Scientist: The target is the PTS transporter subunit EIIB from Streptococcus: MASNTEIAKQVINAIGGASNVRSVAHCATRLRVMVKDETVIDKNTVENIEKVQGAFFNSGQYQIIFGTGTVNKIYDEVVAQGLTTTSNSDQKAAAATQGTAYQRAIRTF

The starting binder is a nanobody, numbered sequentially along its chain: QVQLVESGGGLVQAGGSLTLSCVASGRTSSIKETGWFRQAPGKEREFVAAIFRDFDDTNYADSVKGRFTISRDDAKNTVYLQMNSLKPEETAVYYCAAGKKYSFSSPPSSYDYWGQGTQVTVSS

Where does it sit?

Colleague: On the target's strands, at R30, Q53 through N58, Q63 and I65, flanked by loop residues T29 and V52 and helix residue E47. The binder reaches them with CDR2 and CDR3. All structures and binding outcomes here are predictions from a modelled interface, not measurements. Each trial is compared with the template, the best design so far.

Scientist: The first trial is D57E. In CDR2, D57 forms a salt bridge with the target's R30. True or false: the variant binds less well than the starting design.

Colleague: True, it is predicted to bind far less well, with no reliable placement on the target. The charge is preserved, so perhaps the longer side chain fits poorly in this design.

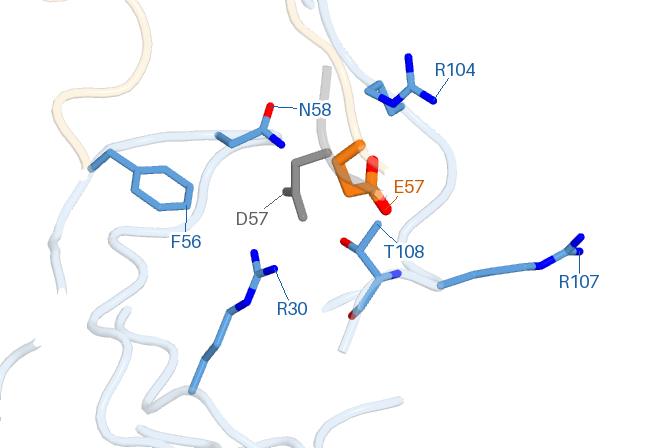
D57E overlaid on the earlier design's pose near target R30, F56 and N58, with the old side chain gray, the new one orange and target residues blue. Throughout, dashed lines are the polar contacts of just the one model drawn; the text counts only contacts that most of the models share.

Scientist: Are F55I, D57M and N59Q together likely to be harmful? In CDR2, F55 packs against target T29 and I65, D57 pairs with R30, and N59 has no lasting contact.

Colleague: Yes, likely very harmful, and the binding mode becomes uncertain. Losing an aromatic ring and a salt bridge could each matter, but their effects can't be separated.

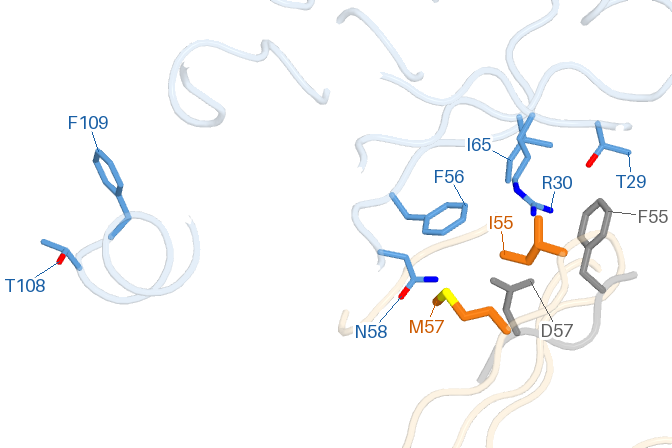
F55I and D57M with target T29, R30, F56 and I65.

Scientist: Characterise S103T with F104L, in CDR3. S103 grazes target A55 and F56, while F104 rests against F56 and N58.

Colleague: Favourable: predicted binding improves, and this becomes the template. T103 keeps those light contacts and also brushes target E47, and L104 packs where phenylalanine did. Leucine may fit more easily, or threonine may steady the loop; neither is tested alone.

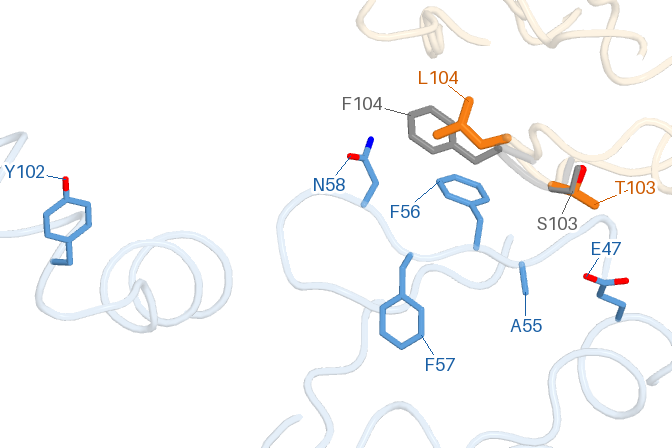
S103T and F104L with target E47, A55, F56 and N58.

Scientist: How does F55T alter recognition? The old ring lies against target T29 and I65.

Colleague: Predicted recognition worsens sharply, leaving no convincing pose. This mutation comes alone, so position 55 itself matters. A small, polar threonine probably cannot cover I65 as the ring does.

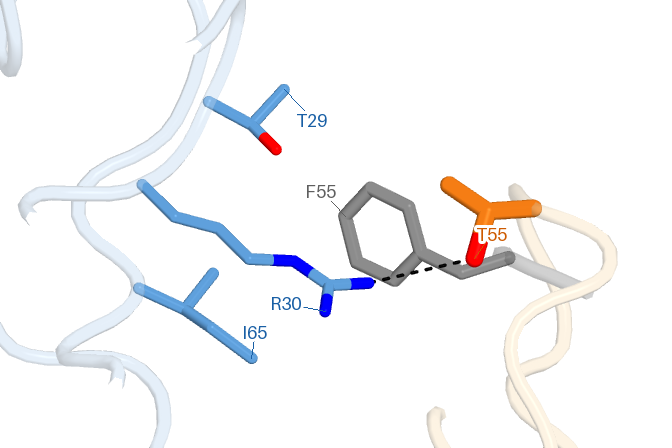
F55T with target T29, R30 and I65.

Scientist: Does F52L with L104D bind more tightly than the template? F52, in CDR2, packs against target F56, and L104 against F56 and N58.

Colleague: No, far less tightly in the prediction, with no settled pose. Both partners of target F56 change at once. Putting a charge against that nonpolar ring is a plausible cost, as is losing the aromatic partner.

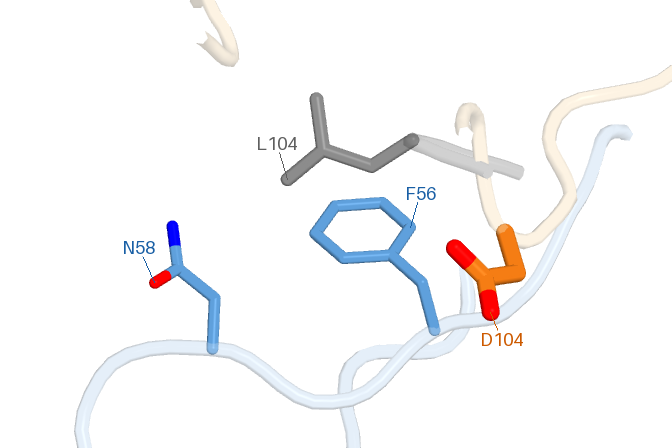
L104D overlaid on the earlier design's pose, with target F56 and N58.

Scientist: Would F52A, D57L and K101R compromise the hold? F52 touches target F56, D57 pairs with R30, and K101, in CDR3, hydrogen-bonds to the backbone of E47.

Colleague: Yes, the predicted hold is severely compromised, and no dependable complex emerges. Alanine removes a ring and leucine a charge, so this says little about arginine at 101.

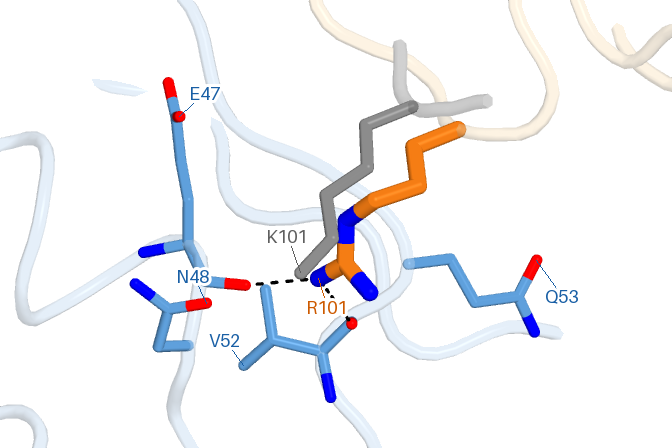
K101R with target E47, V52 and Q53.

Scientist: Take T34M in CDR1 and K100R in CDR3, where neither old residue steadily touches the target. True or false: the variant binds less well than the template.

Colleague: True, it is predicted to bind less well. Neither new residue gains a lasting contact, so the contacts don't explain it. An indirect effect on loop shape is possible.

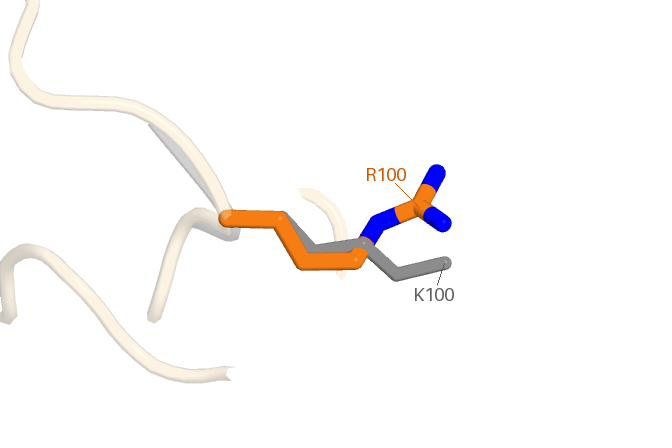
K100R, with no target residue close enough to be drawn.

Scientist: Is D57E likely to be harmful on the template carrying T103 and L104? D57 still pairs with target R30.

Colleague: No, likely beneficial, and it becomes the template. E57 keeps the salt bridge and also packs against target F56, presumably through its extra methylene. The same mutation fares far worse in the starting design, which differs only at 103 and 104. Since 104 also touches F56, leucine there may leave room that phenylalanine does not.

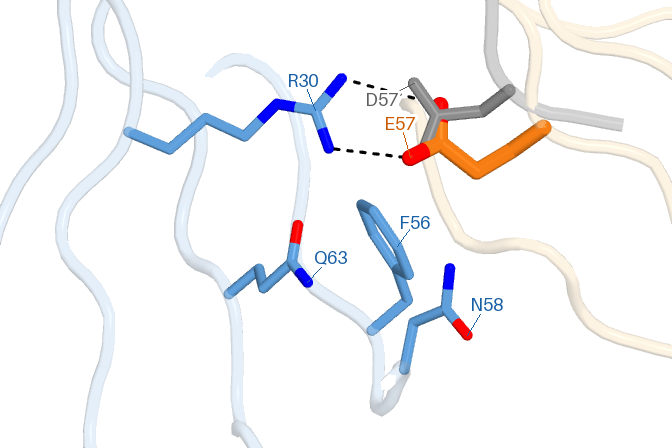
D57E with target R30, F56, N58 and Q63.

Scientist: Characterise F52Y with F55L. F52 meets target F56, and F55 now lies against R30 and I65.

Colleague: Strongly unfavourable: predicted binding suffers and the pose is unresolved. Tyrosine adds a hydroxyl to a nonpolar contact, while leucine gives up a flat ring face. Either could be responsible.

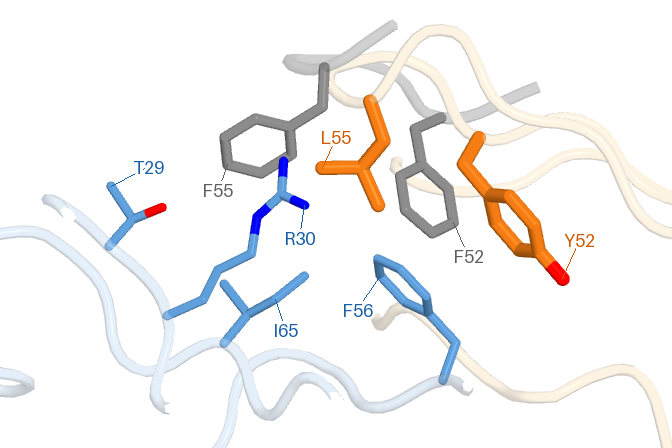
F52Y and F55L with target T29, R30, F56 and I65.

Scientist: How do F55Y, Y102F and L104T alter recognition? F55 touches target R30 and I65, and L104 touches F56. Y102, in CDR3, makes backbone-to-backbone hydrogen bonds with target Q53 and A55 and packs against Q53 and I65.

Colleague: Predicted recognition is much worse, with no trustworthy pose. Phenylalanine could still make those backbone bonds, so added polarity at 55 or 104 may be the cost, though the lost hydroxyl at 102 can't be cleared.

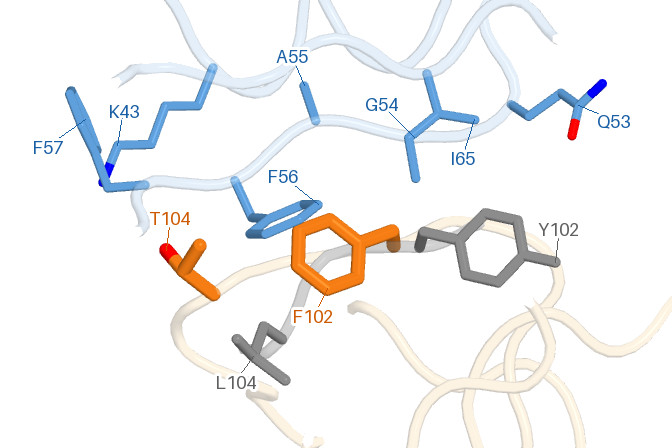
Y102F and L104T overlaid on the earlier design's pose, with target Q53, A55, F56 and I65.

Scientist: Does F55R with L104M bind more tightly? The old residues pack against target R30 and I65, and against F56, respectively.

Colleague: No, it is expected to bind far less tightly, and its position is uncertain. Arginine would bring positive charge beside target R30, a likely repulsion. Methionine's share is unknown.

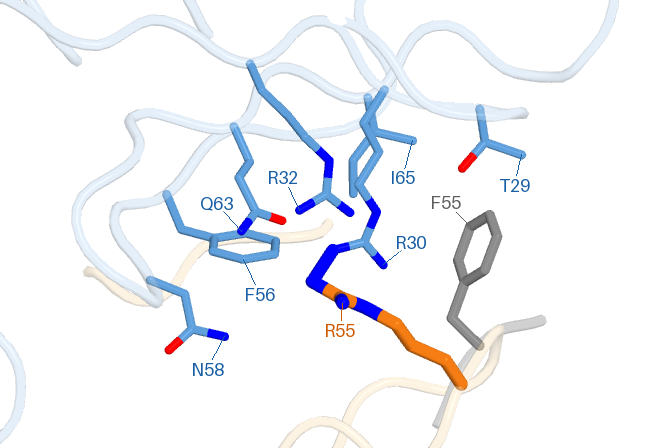
F55R with target T29, R30, R32 and I65.

Scientist: Would D54N compromise the hold? D54 is in CDR2 and has no steady contact with the target.

Colleague: Yes, the modelled hold weakens greatly. N54 has no steady contact either, so direct contacts offer no explanation. The aspartate's charge might help organise the loop carrying F52, F55 and E57.

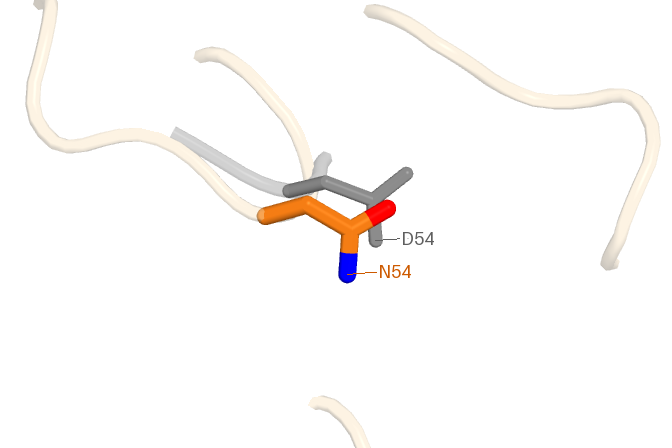
D54N, with no target residue near enough to be drawn.

Scientist: K101 now hydrogen-bonds to the backbone of target V52 and packs against Q53. True or false: with K101Y, the binder binds less well than the template.

Colleague: True, far less well by prediction, with no credible pose. Lysine's flexible chain can bring its amino group to exposed backbone oxygens, which a rigid, uncharged ring probably cannot imitate.

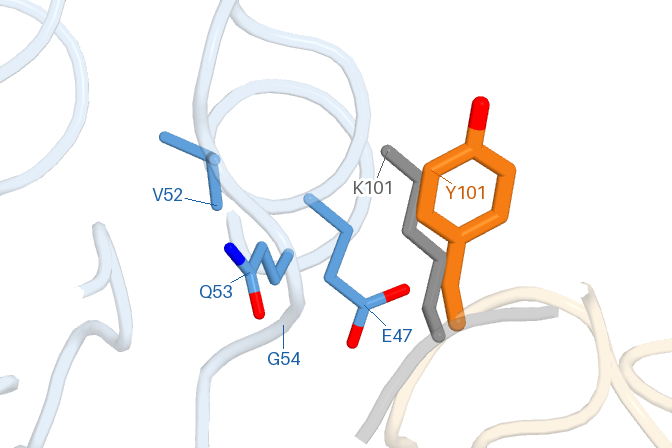
K101Y overlaid on the earlier design's pose, with target E47, V52 and Q53.

Scientist: Are F52W and F55W together likely to be harmful? F52 packs against target F56, and F55 against R30 and I65.

Colleague: Yes, likely very harmful; the complex has no reliable arrangement. Both residues stay aromatic, so the larger rings may crowd the site at one or both positions.

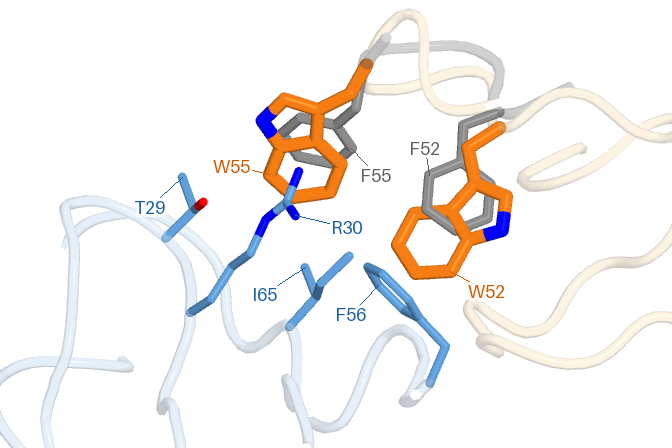
F52W and F55W overlaid on the earlier design's pose, with target T29, R30, F56 and I65.

Scientist: Characterise L104Y. The leucine rests against target F56.

Colleague: Very unfavourable: predicted binding suffers, and no firm pose remains. The starting design accommodates phenylalanine here, so a ring is not excluded in itself. The hydroxyl may be unwelcome, or a ring may compete for space with E57, which would fit the earlier D57E results.

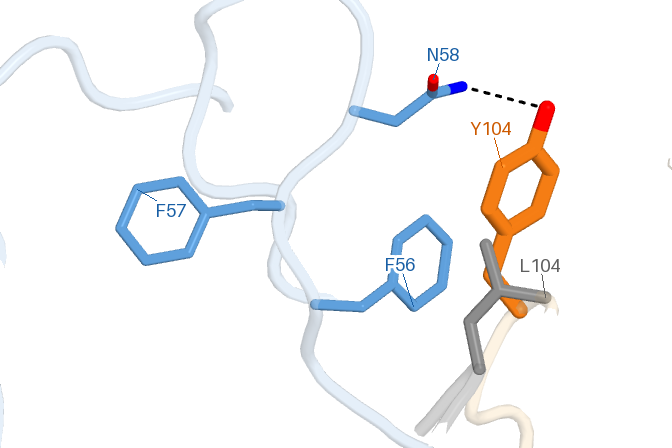
L104Y with target F56, F57 and N58.

Scientist: How do T103K, S106R and D112Y, all in CDR3, alter recognition? T103 only brushes target E47, A55 and F56, and the others have no lasting contact.

Colleague: Predicted recognition improves, and this becomes the template. K103 packs against target E47 and forms a salt bridge with it, although the binder's E57 loses its packing against F56. R106 and Y112 make no steady contacts. The new charge pair is the likeliest reason, but no variant isolates it.

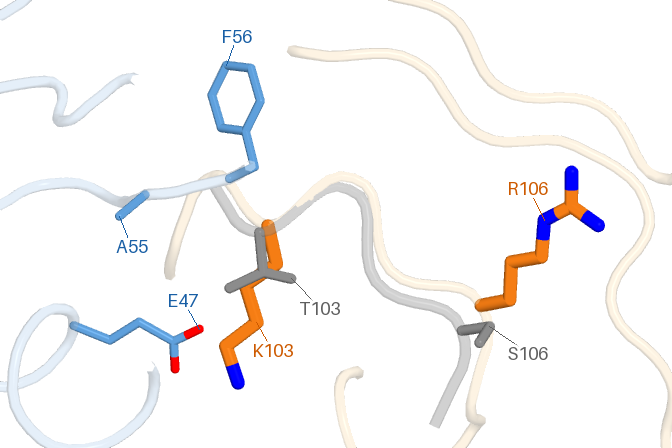
T103K and S106R with target E47, A55 and F56.

Scientist: Does F55V with Y102P bind more tightly? F55 touches target T29, R30 and I65. Y102 bonds to the backbone of Q53 and A55 and packs against Q53 and I65.

Colleague: No, predicted binding is far weaker, without a well-defined pose. Proline has no backbone NH to donate to the target's strand, and both rings covering I65 disappear. Either loss could suffice.

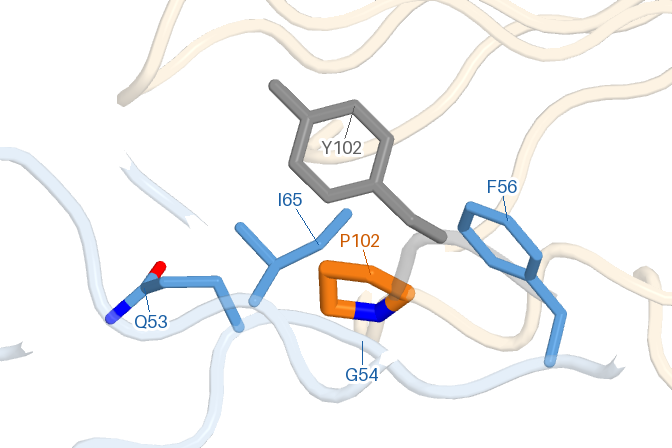
Y102P with target Q53, G54, F56 and I65.

Scientist: Which design is best overall?

Colleague: The template carrying D57E, S103K, F104L, S106R and D112Y. It is predicted to bind far better than the start, with a confidently modelled interface: QVQLVESGGGLVQAGGSLTLSCVASGRTSSIKETGWFRQAPGKEREFVAAIFRDFDETNYADSVKGRFTISRDDAKNTVYLQMNSLKPEETAVYYCAAGKKYKLSRPPSSYYYWGQGTQVTVSS

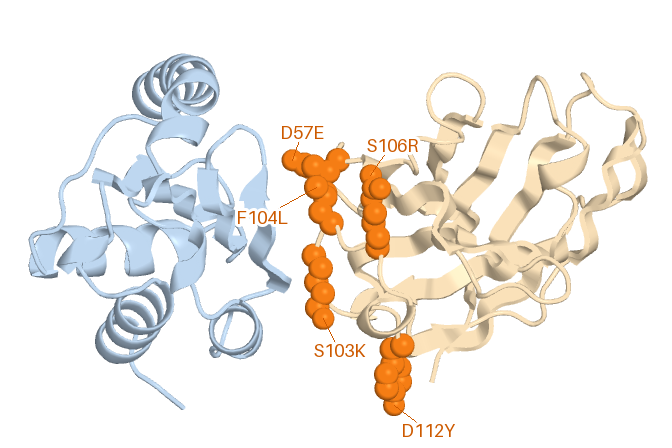
The whole final complex, with the target pale blue, the binder pale orange and side chains that differ from the start as orange spheres.

Scientist: So what does this target want from a binder?

Colleague: The predictions favour nonpolar packing over its strands, flanked by complementary charges. In CDR2, that means phenylalanine at 52 against target F56, phenylalanine at 55 against T29, R30 and I65, and an acid at 57 for R30. Glutamate is preferred there in the background with leucine at 104.

In CDR3, they favour lysine at 101 for the backbone of target E47 and V52, tyrosine at 102 pairing with the strand at Q53 and A55, lysine at 103 for E47, and leucine at 104 against F56. The case for F52, Y102 and K103 is less direct, because those changes always come with others.

The predictions argue against replacing F55, putting tyrosine at 101 or 104, and neutralising D54 despite its lack of steady contact. They also urge caution with polar groups against target F56, positive charge beside R30, and proline where the binder's backbone pairs with the strand.